Biochemist: What is the target, and where does the binder sit?

Structural biologist: The target is HU, a bacterial DNA-binding protein. A three-helix minibinder of 64 residues is modelled against a largely hydrophobic surface formed by HU's helices and strands.

Biochemist: The target sequence is: MNKTDLIDAVSAQTDVSKAQAGEALDAVIDAITKAVTRGETVQLIGFGSFSSGARAARTGRNPQTGAEIKIPASKTVKFTAGKAFKDAVNSSKKK

The starting binder is: MSIEEMFMMLLAGFQILGAKEPERFMRERTAEKIKKNGFLSDKDMEEIMIRSLAMFIREMKENQ

Predicted starting complex, target first:
């Protein structure tokens, strides 16, 4: 399921328009993006967490020249499903 | 993006934005489905997302 699929389903099954659904989803995505950019962990008790992963800056070597290079810090987005949620979902998929 | 990831993303957004009614709905309906069936199916997740998003959209309209 993707964003468009959800927009279509909401507008088909409720009295809201596709434009309204799109606007609402954009607000959700923006809120999460801002939180992750700030380095926050969003705890979803009973479901899991969203977090930014960060890798510290470190040094490495350019494999072509052998020269020392600085590997900059980087950020990633991590979705971590909690055990209870994951187990409930996996039980349905085995069927 | 998996349906599980989309589900969690929607819940996270409602929590961050302070959309208490759709957040409560998602949490309560999920608990109800698991208690009743012992699992949470893709159809359950789809239904919950559709209805909670509709609730959120109504809140956004009323605040404009």
């Amino acid at each position: 399921m993707n964003k468009t699929d959800l927009i279509d389903a909401v507008s088909a099954q409720t009295d809201v328009s596709k434009a309204q659904a799109g606007e609402a989803l954009d607000a959700v995505i923006d809120a999460i993006t801002k939180a992750v950019t700030r380095g926050e962990t969003v705890q979803l008790i009973g479901f899991g967490s969203f977090s930014s992963g960060a890798r510290a800056a470190r040094t490495g070597r350019n494999p072509q020249t052998g020269a020392e290079i600085k590997i900059p810090a980087s950020k990633t987005v991590k979705f971590t499903a909690g055990k209870a949620f994951k187990d409930a979902v996996n039980s349905s998929k085995k069927k | 993006m998996s349906i599980e990831e989309m589900f969690m993303m929607l819940l996270a957004g409602f929590q961050i934005l302070g959309a208490k009614e759709p957040e409560r709905f998602m949490r309560e309906r999920t608990a109800e489905k698991i208690k009743k069936n012992g699992f949470l199916s893709d159809k359950d997740m789809e239904e919950i997302m559709i209805r909670s998003l509709a609730m959120f959209i109504r809140e956004m309209k009323e605040n404009q």

How are the variants judged?

Structural biologist: Each is compared with the running best, initially the starting design. All structures and effects come from computation rather than experiment.

Biochemist: Does swapping the binder's methionine 9 to arginine and glutamine 15 to arginine leave binding intact?

Structural biologist: No, predicted binding is badly impaired. Met9 lies against HU's Ile29, Ile32 and Phe50, and Gln15 hydrogen-bonds to the backbone of HU's Gln43. The variant cannot be placed reliably. Burying a charge at 9 is a plausible cause, though either swap could be responsible.

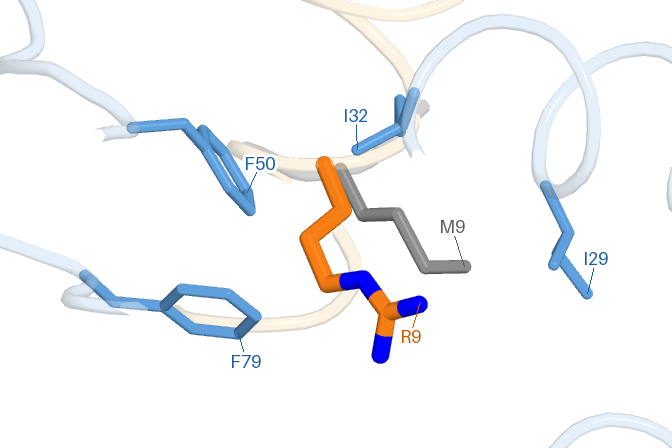
Methionine 9 (gray) to arginine (orange), overlaid on the earlier pose, with HU's Ile29, Ile32 and Phe50 (blue). Throughout, dashed lines are the polar contacts of just the one model drawn; only those that persist from model to model count as bonds in the text.

Biochemist: What happens with glutamate 5 to histidine and leucine 17 to tyrosine?

Structural biologist: Predicted binding is roughly unchanged. His5 keeps HU's Phe79 and adds Phe50, while Tyr17 trades HU's Val28 for Ala27. The binder's Leu10 and Phe14 also lose Val28, so gains and losses may cancel.

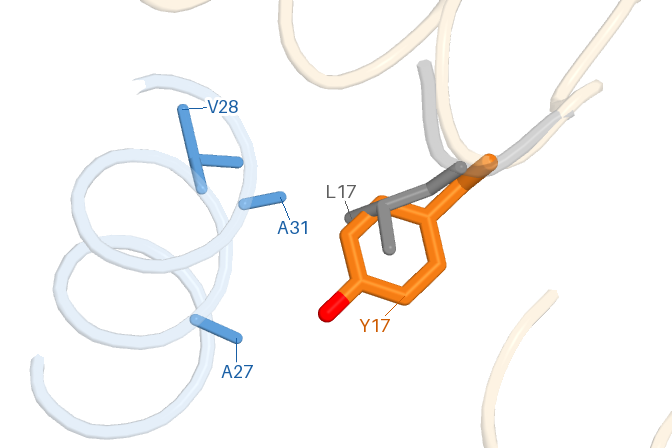
Leucine 17 to tyrosine, beside HU's Ala27, Val28 and Ala31.

Biochemist: With serine 41 to leucine and leucine 53 to alanine, should we expect improvement?

Structural biologist: No, expect a steep decline, with no dependable binding arrangement. Ser41 only grazes HU, whereas Leu53 rests on HU's Leu6 and Val10. Alanine may leave a hole there, although its effect isn't isolated.

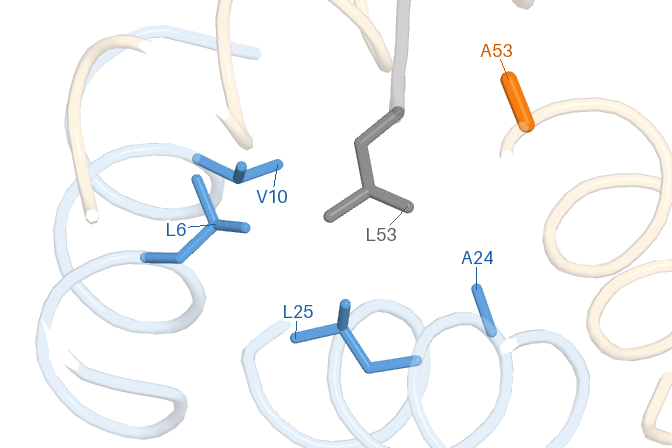
Leucine 53 to alanine, overlaid on the earlier pose near HU's Leu6 and Val10.

Biochemist: Do glutamate 4 to leucine and alanine 54 to histidine leave binding intact?

Structural biologist: Yes, it is essentially untouched in the prediction. Leu4 keeps HU's Phe85 but gives up Val89 and the salt bridge to Lys93. His54 adds a hydrogen bond to HU's Asp15, perhaps compensating. The starting design remains the running best.

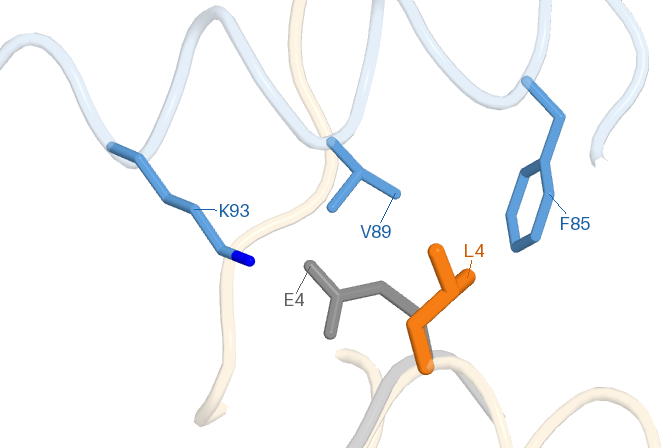
Glutamate 4 to leucine, with HU's Phe85, Val89 and Lys93.

Biochemist: What happens if we go with methionine 8 to alanine and isoleucine 57 to valine?

Structural biologist: Predicted binding improves, making this the running best. Met8 spreads over HU's Leu44, Gly48, Phe50, Ala81 and Phe85; Ala8 meets just Phe50 and Phe79. Val57 keeps HU's Val16 and Gln20 but releases Ala21 and Ala24, and the binder's Leu53 now reaches that Ala24. Smaller side chains may let the helices settle more comfortably.

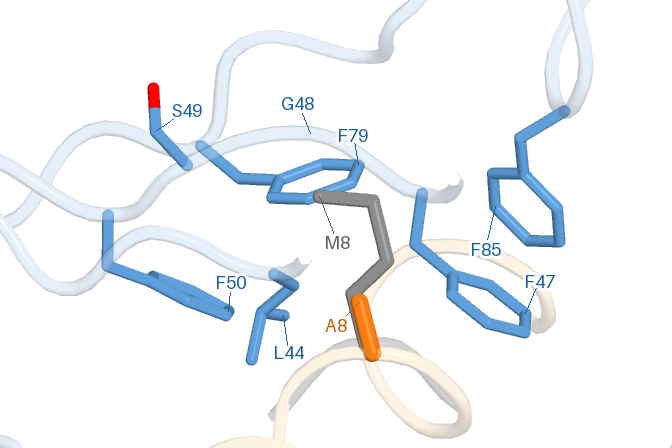
Methionine 8 to alanine, facing HU's Leu44, Phe50, Phe79 and Phe85.

Biochemist: Should we expect a gain from alanine 8 to glycine and isoleucine 16 to valine?

Structural biologist: No, expect a decline. Gly8 hardly reaches HU's Phe50 and Phe79, and Val16 loses HU's Ile32. Both swaps remove hydrophobic surface, and glycine also tends to destabilize helices, so this trimming probably goes too far.

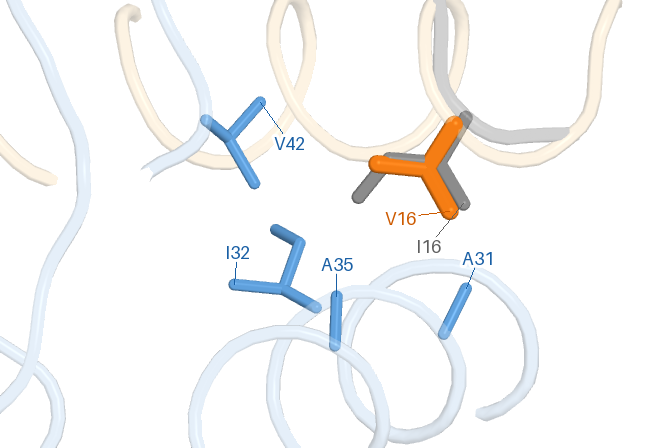
Isoleucine 16 to valine, among HU's Ala31, Ile32 and Val42.

Biochemist: Does binding survive lysine 20 to arginine and phenylalanine 39 to serine?

Structural biologist: Yes, it is predicted to be about the same, and neither swap is kept. Position 20 makes no lasting contact either way. Ser39 meets HU's Ser91 and Ser92 as phenylalanine does, suggesting that the ring is dispensable.

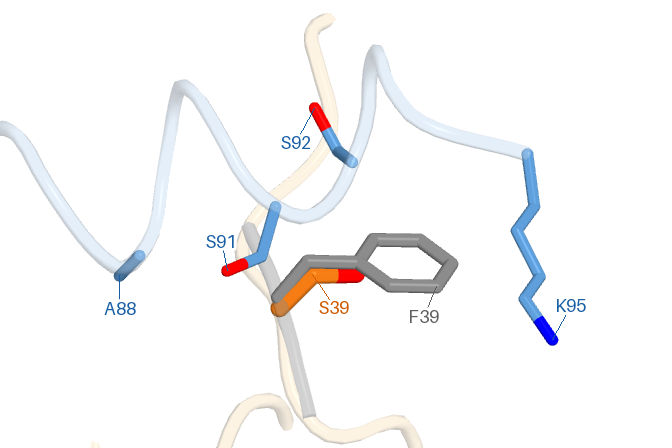
Phenylalanine 39 to serine, beside HU's Ser91 and Ser92.

Biochemist: What comes of arginine 27 to valine and methionine 49 to tyrosine?

Structural biologist: Modelled binding gets weaker. Tyr49 gains packing against HU's Met1 and Leu6, but valine's side chain cannot replace Arg27's hydrogen bond to the backbone of HU's Ile45. The binder's Leu53 also loses HU's Leu25. These losses may outweigh the gain.

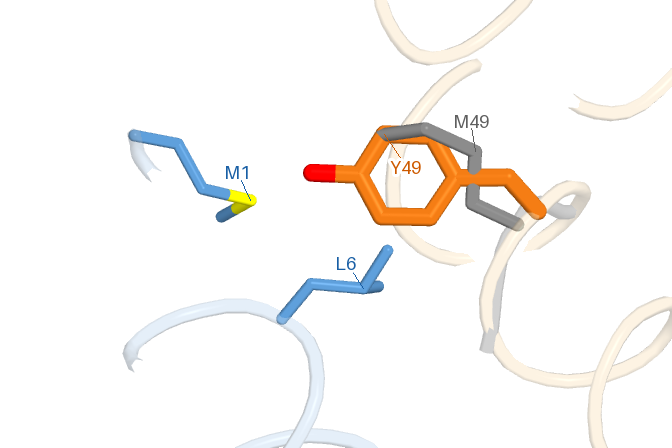
Methionine 49 to tyrosine, near HU's Met1 and Leu6.

Biochemist: If we introduce glutamate 4 to tryptophan and methionine 60 to valine, should the binder improve?

Structural biologist: No, expect weaker binding. Trp4 reaches HU's Phe79 and Ala81 but forfeits Val89 and the Lys93 salt bridge. Val60 loses methionine's hold on HU's Glu23 and Ala24. The binder's Leu40 also sheds contacts, perhaps disturbed by the bulky ring.

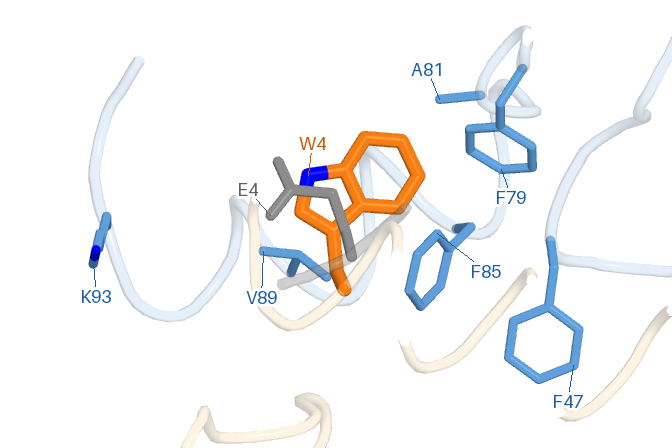
Glutamate 4 to tryptophan, with HU's Phe79, Ala81, Phe85 and Lys93.

Biochemist: Do alanine 12 to methionine and leucine 40 to glutamate leave binding intact?

Structural biologist: No, predicted binding is far worse. Ala12 nestles among HU's Ile32, Leu44 and Phe50; methionine loses Ile32 and extends along the strands. Glu40 loses leucine's packing on HU's Phe85 and its backbone hydrogen bonds to Ala88 and Ser92. Crowding at 12 and a loosened loop could both contribute.

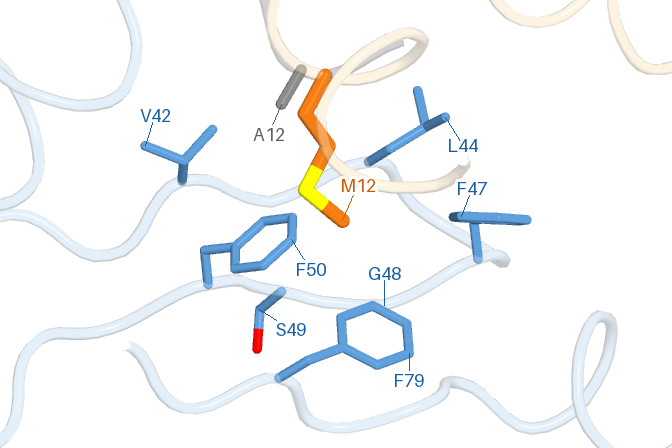
Alanine 12 to methionine, against HU's Val42, Leu44 and Phe50.

Biochemist: What happens with valine 57 to threonine and glutamate 62 to alanine?

Structural biologist: Binding is predicted to improve, and both swaps carry forward. Thr57 meets HU's Val16 and Gln20 just as valine does, while position 62 has no stable contact before or after. The binder's Met60 gains HU's Ala27, but the contacts don't clearly explain the improvement.

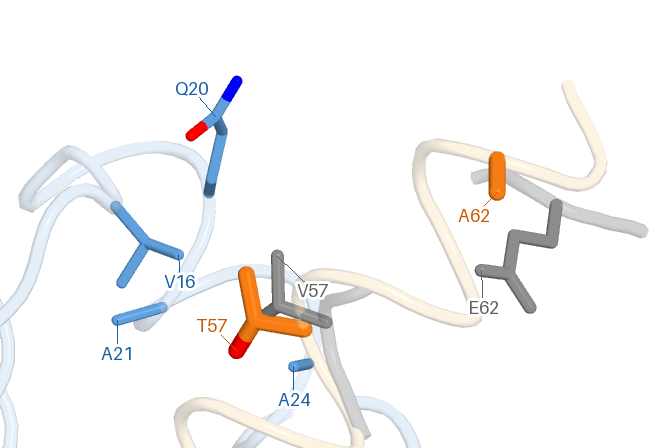
Valine 57 to threonine and glutamate 62 to alanine, with HU's Val16 and Gln20.

Biochemist: Should we expect leucine 40 to threonine and phenylalanine 56 to tyrosine to help?

Structural biologist: No, expect a decline. Thr40 loses HU's Phe85 and both backbone hydrogen bonds, as glutamate does, suggesting that leucine holds the loop in position. Tyr56 keeps HU's Ala24 but loses Val28; its hydroxyl may suit that nonpolar patch poorly.

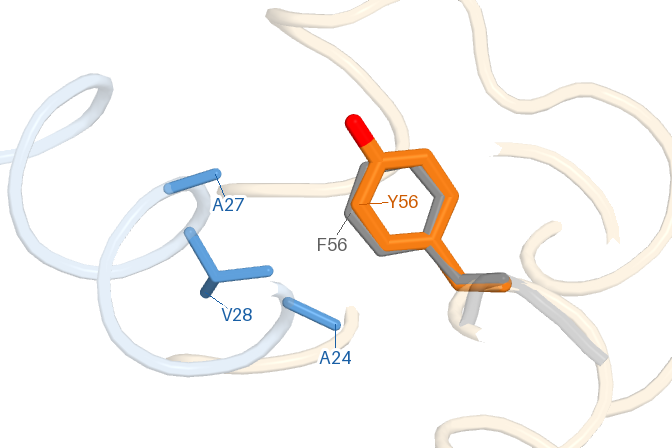
Phenylalanine 56 to tyrosine, beside HU's Ala24, Ala27 and Val28.

Biochemist: Is binding preserved with alanine 12 to leucine and phenylalanine 14 to methionine?

Structural biologist: No, it is predicted to fall sharply. Leu12 keeps alanine's partners and adds HU's Val42, while Met14 loses the ring's contact with HU's Val28. Both variants enlarging position 12 fare badly, which suggests limited room, though each carries another swap.

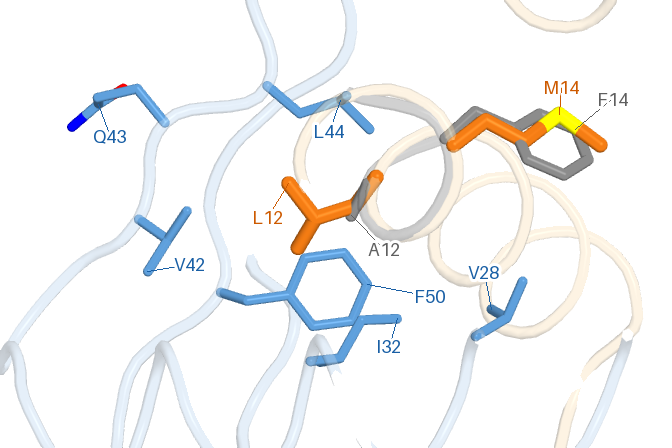
Alanine 12 to leucine and phenylalanine 14 to methionine, with HU's Val28, Ile32, Leu44 and Phe50.

Biochemist: What happens with alanine 8 to methionine and threonine 57 to isoleucine?

Structural biologist: Predicted binding weakens. These starting residues touch more of HU, with Met8 spanning its strands and Ile57 regaining its Ala21 and Ala24. Yet the binder's Leu53 loses HU's Ala24, and Met60 loses HU's Ala27. Extra bulk may keep neighbors from seating.

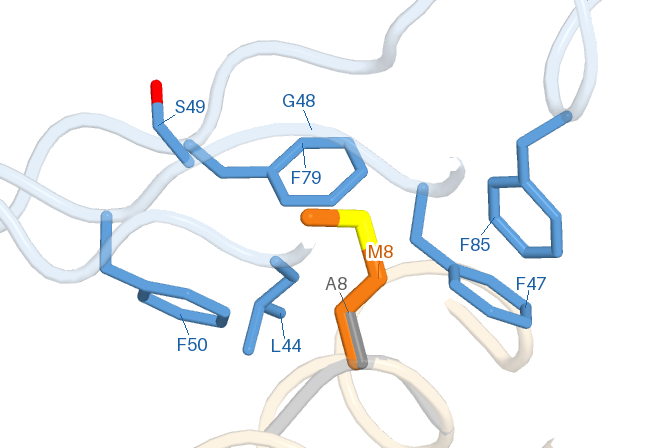
Alanine 8 to methionine, facing HU's Leu44, Phe47, Phe50 and Phe79.

Biochemist: With methionine 1 to proline and glutamate 4 to methionine, should we expect improvement?

Structural biologist: Yes, improvement is expected, and this becomes the running best. Position 1 only brushes HU either way. Met4 loses the salt bridge to HU's Lys93 but keeps Phe85 and Val89 and adds Lys86. A flexible hydrophobic chain may fit better than leucine or tryptophan, which both lose Val89, though proline could contribute too.

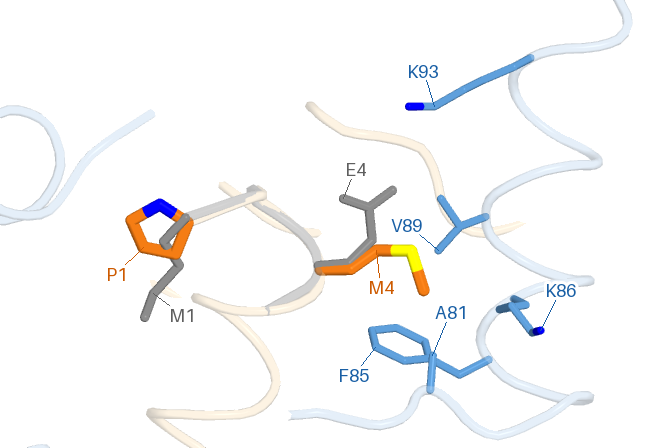
Glutamate 4 to methionine and methionine 1 to proline, with HU's Phe85, Lys86 and Val89.

Biochemist: Do serine 41 to tyrosine and leucine 53 to methionine leave binding intact?

Structural biologist: No, the prediction is much worse and yields no trustworthy placement. In the running best, Leu53 bridges HU's Leu6, Val10, Ala24 and Leu25, so its shape may matter. However, both variants replacing it also enlarge the binder's Ser41, which could be the problem instead.

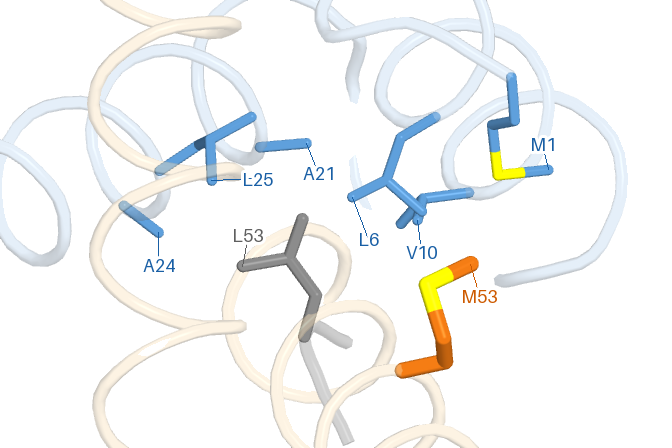
Leucine 53 to methionine, overlaid on the earlier pose among HU's Leu6, Val10, Ala24 and Leu25.

Biochemist: What do phenylalanine 39 to proline and threonine 57 to valine do?

Structural biologist: Computed binding gets weaker. Pro39 still meets HU's Ser91 and Ser92, but neighboring Leu40 loses HU's Phe85, possibly because proline constrains the loop. Val57 lacks the contact threonine now makes with HU's Ala24, consistent with a preference for threonine.

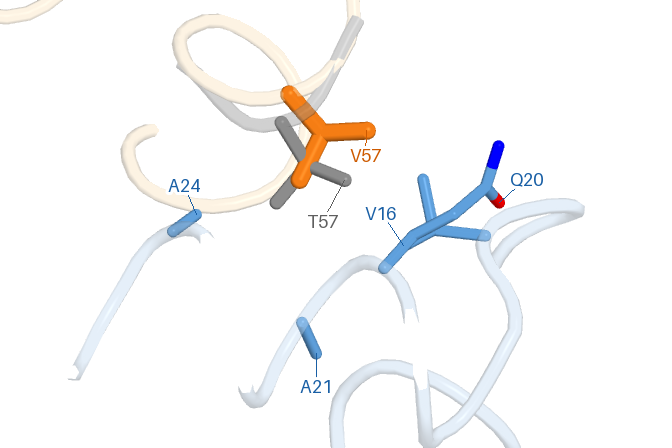
Threonine 57 to valine, near HU's Val16, Gln20 and Ala24.

Biochemist: Should leucine 11 to methionine and isoleucine 50 to methionine improve the binder?

Structural biologist: No, expect a decline. Met11 retains HU's Leu44 and Phe47, and Met50 retains HU's Ala9, Val10 and Gln13, so the contacts offer no explanation. Perhaps the more flexible chains cost more to immobilize.

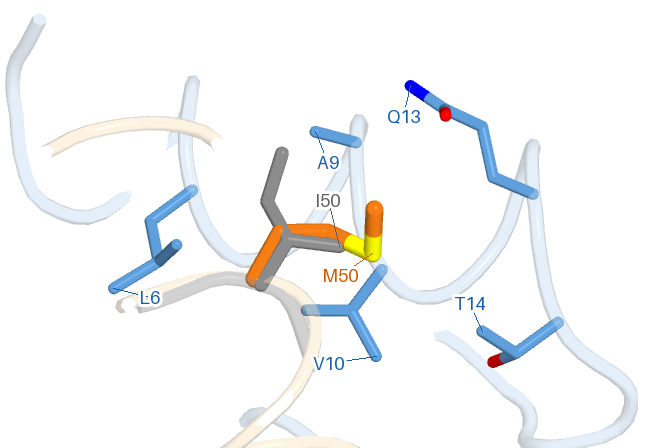
Isoleucine 50 to methionine, beside HU's Ala9, Val10 and Gln13.

Biochemist: Does binding hold up with methionine 9 to isoleucine and serine 41 to threonine?

Structural biologist: Yes, with essentially no predicted change, so the running best stands. Ile9 keeps HU's Ile32 and Phe50, and Thr41 rests against HU's Ser92, which serine only skims. Position 9 apparently accepts another hydrophobic shape.

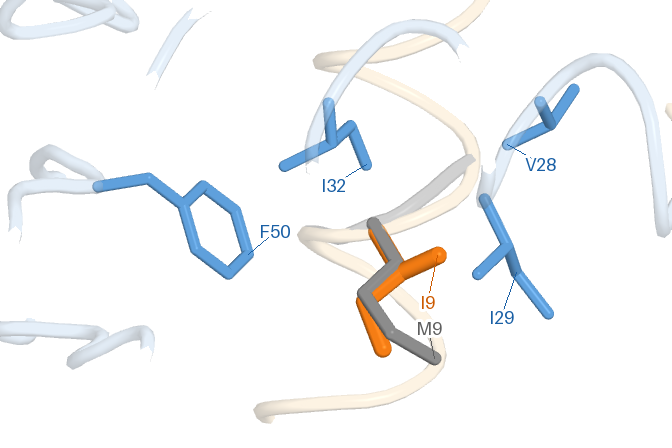
Methionine 9 to isoleucine, with HU's Ile32 and Phe50.

Biochemist: Which design comes out best overall?

Structural biologist: The one combining methionine 1 to proline, glutamate 4 to methionine, methionine 8 to alanine, isoleucine 57 to threonine and glutamate 62 to alanine. Its predicted binding is far better than the starting design's, and its interface is confidently modelled.

Its sequence is: PSIMEMFAMLLAGFQILGAKEPERFMRERTAEKIKKNGFLSDKDMEEIMIRSLAMFTREMKANQ

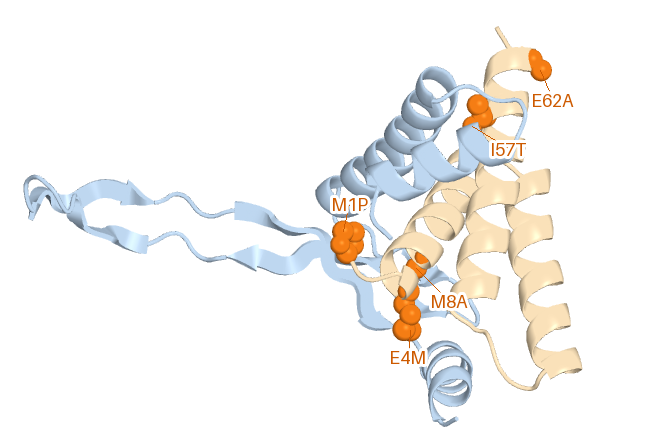
The final complex, with HU pale blue, the binder pale orange and side chains differing from the start as orange spheres.

Biochemist: So what does HU want from a binder?

Structural biologist: The predictions favor hydrophobic side chains sized to fit, although paired swaps leave individual contributions uncertain. On the binder's first helix, that means alanines at 8 and 12 facing HU's strands, methionine at 4, and methionine or isoleucine at 9, with Leu11, Phe14 and Ile16 retained. The binder's Arg27 and Leu40 supply hydrogen bonds to HU's backbone, with leucine also covering HU's Phe85. On the binder's third helix, Ile50, Leu53, Phe56, Met60 and a small, polar Thr57 are favored against HU's helices.

The predictions disfavor bulk at 12, glycine or methionine at 8, arginine at 9, polar replacements for Leu40, and replacing Leu53 while enlarging 41. A side chain that touches more of HU does not necessarily give better predicted binding.